Q: What is the starting design, and how does it sit on its target?

A: It is an 80-residue minibinder against a DUF4440 domain-containing protein from Streptomyces. Nothing here rests on binding measurements: structures and outcomes alike are computed.

Target: MTHSPTLPPAATPGEAPTVELAEAAWLEAMTAGPDPMRPLLHPECVVVHSPVGRIDGVDAFLEHTARMGRITEIEAFDVTVQRFDGVAIVSCLQEMHIVYIPDATPFVVQAAVTRVWVPDGDGWLLAHMQLARRQPPG

Starting binder: GRRIRILRRAFREGDPKITLLAAGLLAALFPRMTAEEQAEYERLREEKLSEPERDDADEIAEHARQHPKLVDALIDYYER

Folding the sequences together gives this model.
């Protein structure tokens, strides 16, 4: 008997054959931390933060991620993918569960998110991400 | 007050994530501080945090304003 198979991870981020697989790899990397995020990021990637409004390149964004609370769960929904020659634009609503203190109840961040993917070899790299914080319904 | 003293100690003593969390929680409480507490916080914030860390602390402050139990949780954790 094999031990319970670990579900295979989404395709390697920089080599995902579709933007949908790249999206899955990105969400997985967000719960895993900054080291797994790096190979998904185009070297010229820009991240626009909310609510502070800061604009980061790759290194600054990864340092920010390392300093903030741990994302324990993330869900993307109401996903729209626009495909153009040389670029894919993903728009979604996103729910992140964040824990700062071990064993404390996570709190939830709601955002509308845009991610822009560009081809790189046979895969896709994230070139831009912007978050717009939203209040959840009631 | 007592909450400010505890959070200030966490800011000084904690590991990097705890120190940043405490700095953000203090920022959320800033309007409720005395003038002396505000001056001490501003001095400590400038001394201990880089510009990007100050931005991160302000993001945490926004989280704390929307989730007031976060302050209580850190205080409970630090007093155990």
């Amino acid at each position: 008997m094999t031990h319970s198979p670990t579900l295979p991870p989404a395709a390697t981020p920089g080599e995902a054959p579709t933007v949908e697989l790249a999206e899955a790899a990105w969400l997985e990397a967000m719960t895993a931390g900054p080291d797994p995020m790096r190979p998904l990021l185009h070297p010229e990637c820009v991240v626009v933060h909310s609510p502070v409004g800061r604009i980061d390149g790759v290194d600054a964004f990864l340092e920010h991620t390392a300093r903030m609370g741990r994302i324990t769960e993330i869900e993307a929904f109401d996903v729209t993918v626009q495909r153009f020659d040389g670029v894919a634009i993903v728009s979604c609503l996103q729910e992140m569960h964040i824990v700062y203190i071990p064993d404390a109840t996570p709190f939830v961040v709601q955002a509308a998110v845009t991610r822009v993917w560009v081809p790189d070899g046979d895969g896709w790299l994230l070139a831009h991400m912007q978050l717009a914080r939203r209040q959840p319904p009631g | 007050g007592r909450r400010i003293r505890i959070l200030r100690r966490a800011f000084r003593e904690g590991d990097p994530k705890i120190t940043l969390l405490a700095a953000g929680l203090l920022a959320a409480l800033f309007p409720r501080m005395t003038a002396e507490e505000q001056a001490e916080y501003e001095r400590l914030r400038e001394e201990k945090l880089s510009e990007p860390e100050r931005d991160d602390a302000d993001e945490i402050a926004e989280h704390a304003r929307q989730h007031p139990k976060l302050v209580d949780a850190l205080i409970d954790y630090y007093e155990r």

The binder's fourth helix makes most of the contacts. Its Asp55, Asp56 and Glu59 form salt bridges with the target's Arg54, Arg67 and Arg133, while its Ile60 rests against the target's Met68 and Tyr100. The second and fifth helices flank it, the fifth lying along the target's Ile101, Pro102 and Phe107.

Q: What happens when the binder's Tyr77, in the fifth helix, changes to Phe?

A: The change is predicted to be neutral. Tyr77 touches the target's Ile101 and Pro102, whereas Phe keeps only Ile101. The hydroxyl and the proline contact appear dispensable, and Tyr stays.

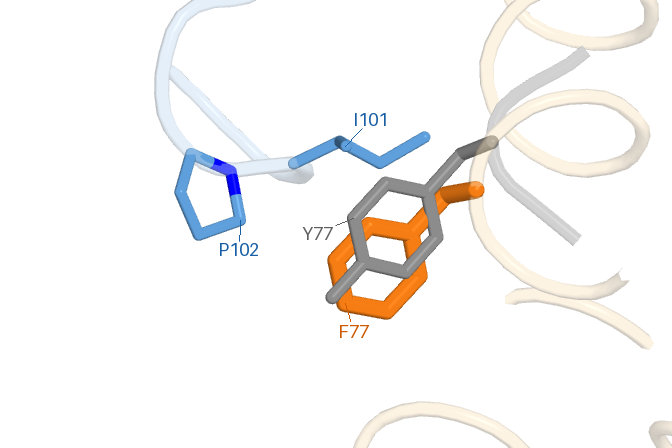
Tyr77 to Phe beside the target's Ile101 and Pro102, with the old side chain gray, the new one orange and target residues blue. Throughout, dashed lines are the polar contacts of just the one model drawn; a bond that most other predictions lack is treated as absent in the text.

Q: And Glu53 to Asp, in the fourth helix?

A: This candidate comes out behind in the prediction. Glu53 lies against the target's Arg67; the shorter Asp forms a salt bridge with it, and the binder's Leu70 picks up the target's Tyr100. These gains do not explain the loss, though Asp's weaker preference for helices might. Glu is kept.

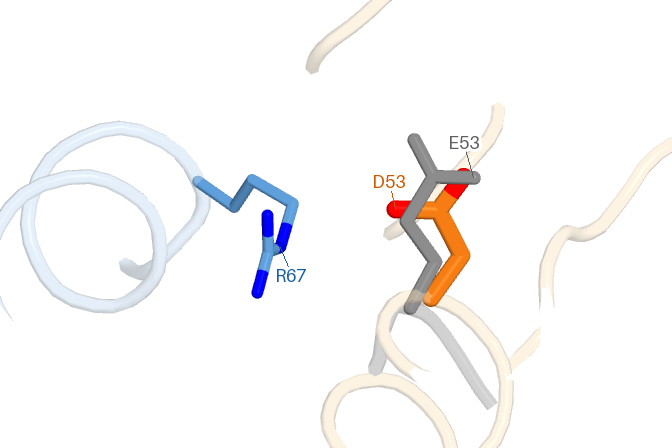
Glu53 to Asp, with the target's Arg67.

Q: What about its neighbour, Pro52 to Trp?

A: The modelled interface deteriorates. Both residues hydrogen-bond through their backbone to the target's Arg54. Trp adds packing against the target's Arg54 and Ala60, and the binder's Leu70 again reaches Tyr100. The bulky ring may be awkward here despite the extra contact, so Pro stays.

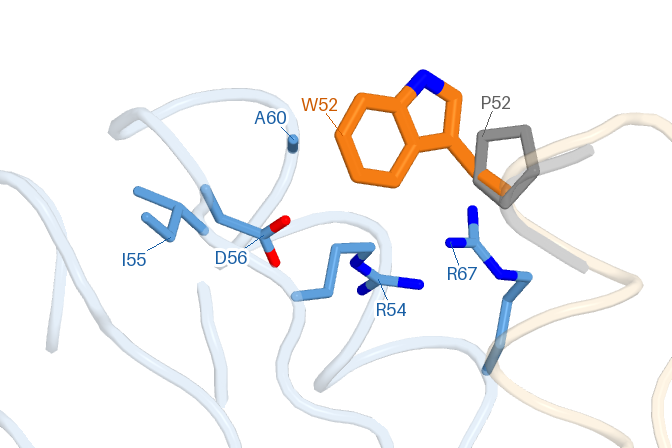
Pro52 to Trp near the target's Arg54, Ala60 and Arg67.

Q: How does Lys17 to Arg fare, in the second helix?

A: It is about level by the score. Lys17 donates a hydrogen bond to the backbone of the target's Met68. Arg's branched tip also reaches the backbone of Ala66, without apparent benefit.

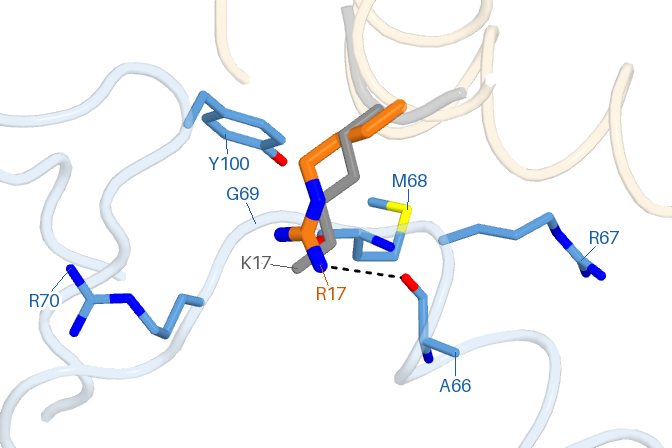
Lys17 to Arg near the target's Ala66, Arg67 and Met68.

Q: And Lys17 to Asn?

A: Affinity is expected to stay much the same. The shorter Asn has no lasting contact with the target. Since neither adding nor removing hydrogen bonds matters, this position probably contributes little, and Lys remains.

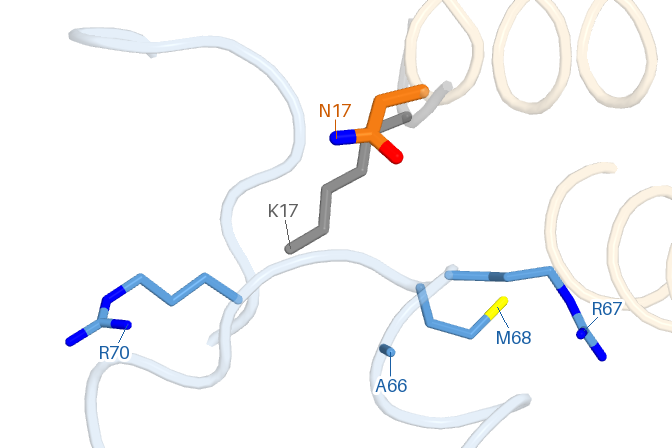
Lys17 to Asn, with the target's Ala66, Arg67 and Met68.

Q: What does Glu62 to Ile do, in the fourth helix?

A: It is predicted to be beneficial. Both side chains sit against the target's Pro51, whose nonpolar ring plausibly suits Ile better than a charged group. Elsewhere, the binder's Gln66 gains a hydrogen bond to the target's Arg133 as Glu59 loses its salt bridge there, and the binder's Leu70 meets Tyr100. This becomes the working design.

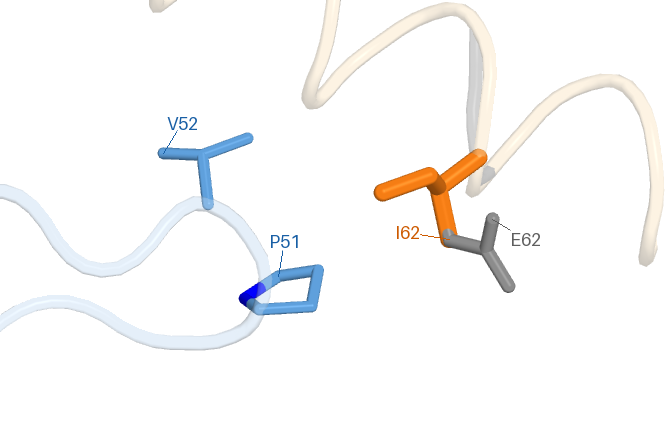
Glu62 to Ile beside the target's Pro51 and Val52.

Q: How about His67 to Ile, in the loop after that helix?

A: That is expected to reduce affinity. His67 leans on the target's Phe107, while Ile makes no sustained contact. The binder's Gln66 moves onto Phe107 and gives up its bond to Arg133, and Leu70 loses Tyr100. A flat ring seems to fit here better than a branched chain, so His stays.

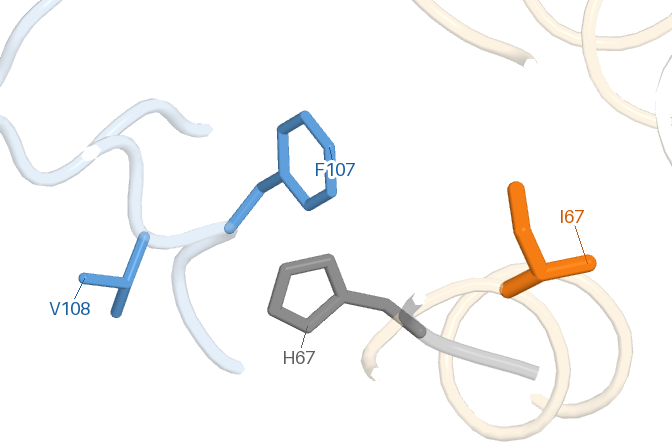
His67 to Ile, with the target's Phe107 and Val108.

Q: And Leu20 to Met, in the second helix?

A: The prediction is a draw. Either residue rests against the target's Arg67, suggesting that both offer adequate nonpolar surface. Leu is retained.

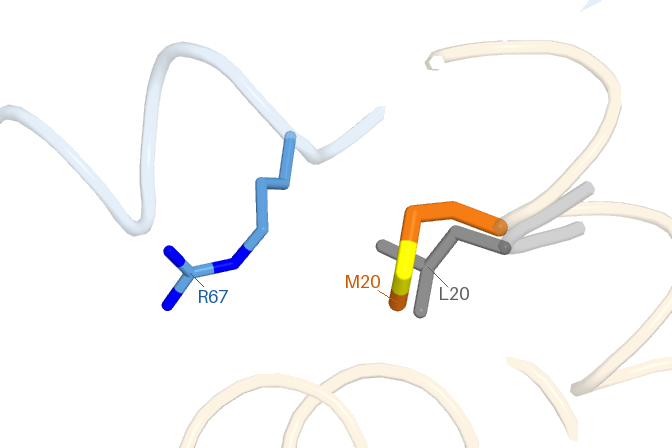
Leu20 to Met beside the target's Arg67.

Q: What comes of Leu74 to Phe, in the fifth helix?

A: The modelled interface improves. The partner remains the target's Ile101, which the broader ring may cover more fully. The binder's Glu59 also recovers its salt bridge to Arg133 while Gln66 lets go, and Pro52's backbone bond to Arg54 reappears. Phe74 joins Ile62 in the working design.

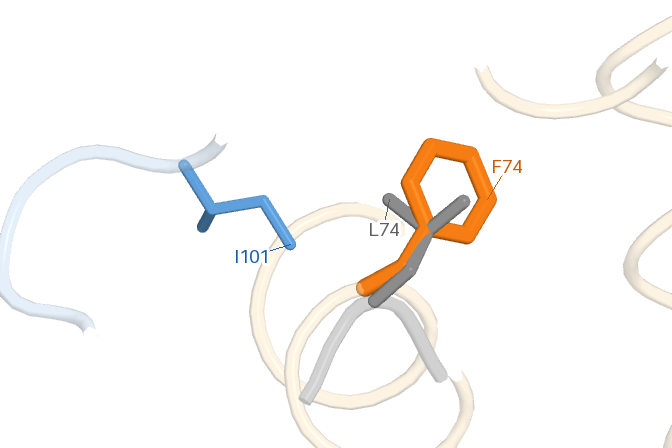
Leu74 to Phe against the target's Ile101.

Q: What about Ala73 to Val together with Arg80 to Val, at the binder's C-terminus?

A: The pair is inferior by the score. Ala73 only grazes the target's Ile101, and Val settles against it. However, Val80 loses Arg80's faint contact with the target's Asp103, and the binder's Leu70 leaves Tyr100. Neither change can be blamed alone, and both are dropped.

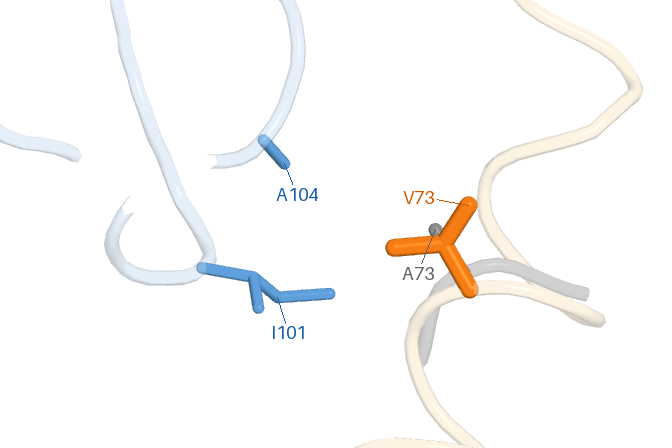
Ala73 to Val, one of the paired changes, near the target's Ile101 and Ala104.

Q: And Gly1 to Ser, at the other end?

A: It is predicted to be neutral, as fits a position where neither residue engages the target. Pro52's backbone bond to the target's Arg54 disappears without evident cost. Gly stays.

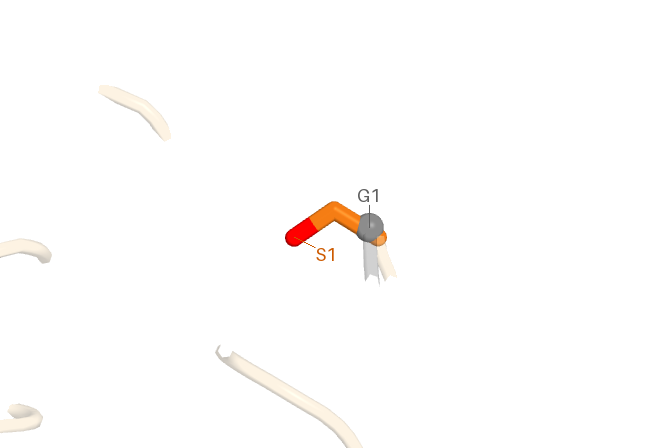
Gly1 to Ser, with no target residue close enough to draw.

Q: How does Ala73 to Asp compare?

A: It comes out roughly even in the prediction. Asp touches the target's Ala104 instead of brushing Ile101, and the binder's Asp56 adds packing against the target's His64. The site apparently tolerates a charge without rewarding it, so Ala remains.

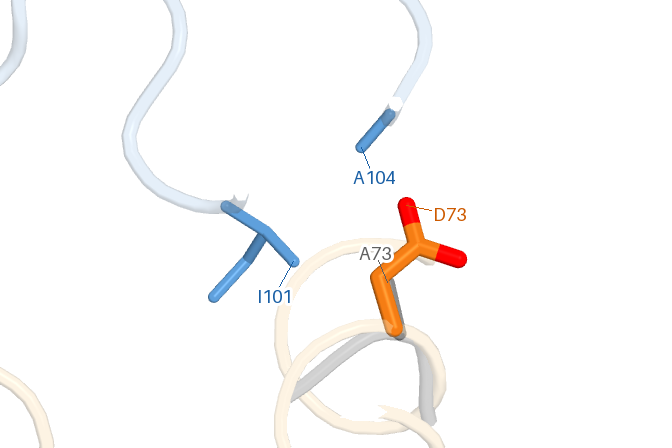
Ala73 to Asp, with the target's Ile101 and Ala104.

Q: What if Phe74 changes to Ile?

A: Affinity is expected to fall. Ile still touches the target's Ile101, but Phe now outranks both Leu and Ile, which suggests that ring size or shape matters beyond hydrophobicity. Phe is kept.

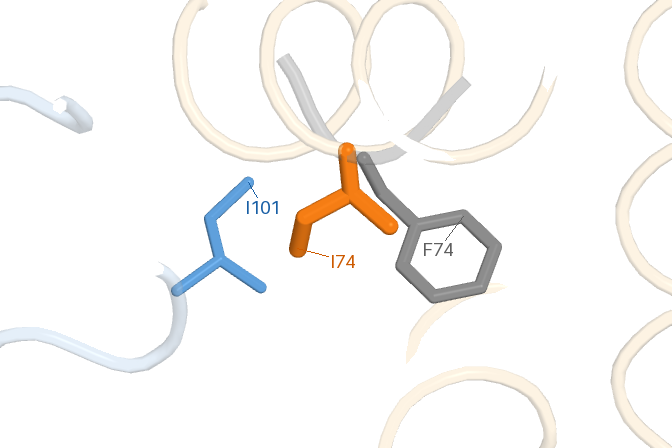
Phe74 to Ile beside the target's Ile101.

Q: What about His63 to Asp in the fourth helix, with Leu70 to Ile in the fifth?

A: This candidate is superior by the score. His63 hydrogen-bonds to the target's Tyr100 and Arg133 and lies against Tyr100 and Phe107. Asp preserves the aromatic contacts and the Tyr100 bond, and its negative charge makes a salt bridge with Arg133. Ile70 touches both Tyr100 and Phe107, where Leu reaches only Tyr100. Charge pairing and fuller packing could each help, but their shares cannot be separated. Both enter the working design.

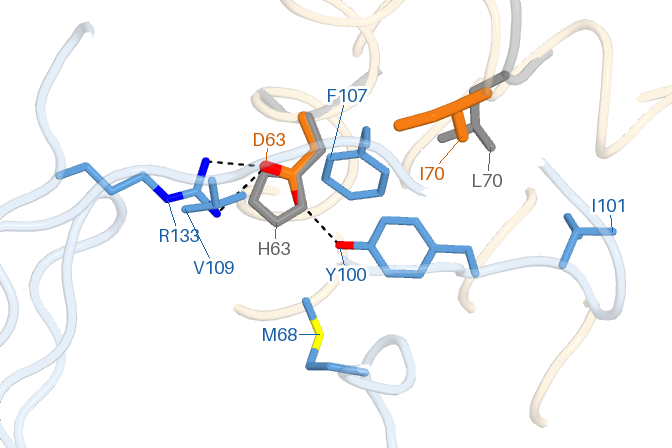
His63 to Asp and Leu70 to Ile, with the target's Tyr100, Phe107 and Arg133.

Q: And Pro52 to Ala?

A: The modelled interface holds steady. The hydrogen bond to the target's Arg54 survives, since it uses the backbone. With Ala tolerated and Trp unfavorable, compactness may matter more than the proline ring. Pro stays.

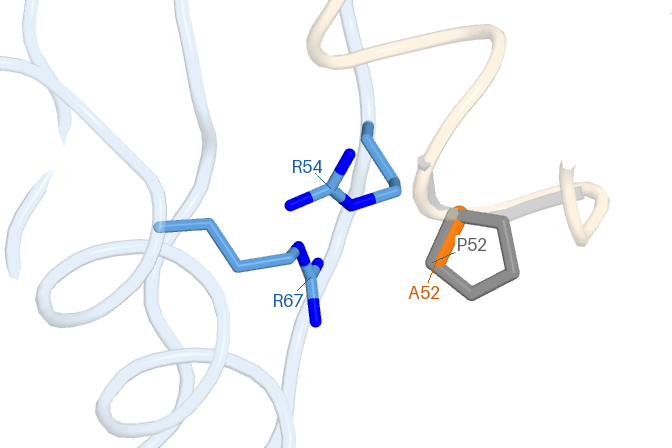
Pro52 to Ala near the target's Arg54 and Arg67.

Q: How does Leu21 to Met, in the second helix, fare with Glu59 to Ser, in the fourth?

A: Together they are predicted to be deleterious. Met21 keeps Leu's contact with the target's Tyr100. Glu59 lies against the target's Pro51 and Met68 and pairs with Arg133, whereas the short, uncharged Ser merely skims Val52 and Met68. That loss is the likelier cause, though neither change is tested alone. Neither is kept.

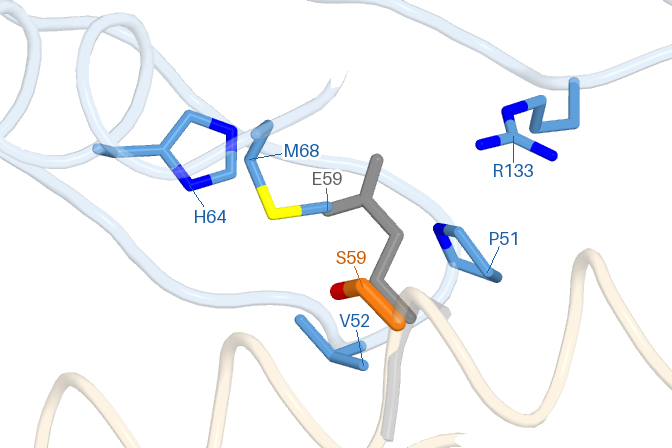
Glu59 to Ser, one of the paired changes, near the target's Pro51, Val52, Met68 and Arg133.

Q: Which design is best overall?

A: The one carrying Glu62 to Ile, His63 to Asp, Leu70 to Ile and Leu74 to Phe. It comes out far ahead of the start in the prediction, with a confidently modelled interface.

Final binder: GRRIRILRRAFREGDPKITLLAAGLLAALFPRMTAEEQAEYERLREEKLSEPERDDADEIAIDARQHPKIVDAFIDYYER

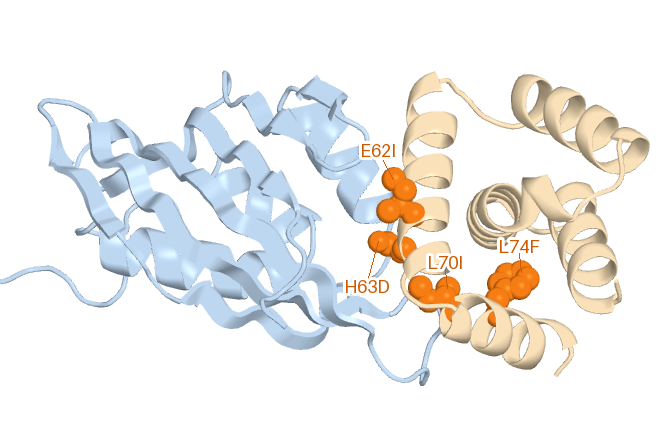
The final complex, with the target pale blue, the binder pale orange and side chains that differ from the start as orange spheres.

Q: What does this target want from a binder?

A: The predictions favor an acidic helix face bordered by nonpolar packing. The binder's Asp55 and Asp56, never varied, pair with the target's Arg54, and Asp56 also with Arg67. The binder's Glu59 and Asp63 meet Arg133. Around them, the favored binder side chains are nonpolar Ile62 on the target's Pro51, the His67 ring on Phe107, Ile70 against Tyr100 and Phe107, and aromatic Phe74 on Ile101. Support for Glu59, Asp63 and Ile70 comes only from paired changes.

Binder positions 1, 17, 20 and 77 accept the alternatives tried, as does 73 with Asp. The predictions argue against bulky Trp at 52, Asp at 53, Ile at 67 or 74, and the pairs Val73 with Val80 and Met21 with Ser59. An added contact, even a salt bridge, does not by itself raise predicted affinity.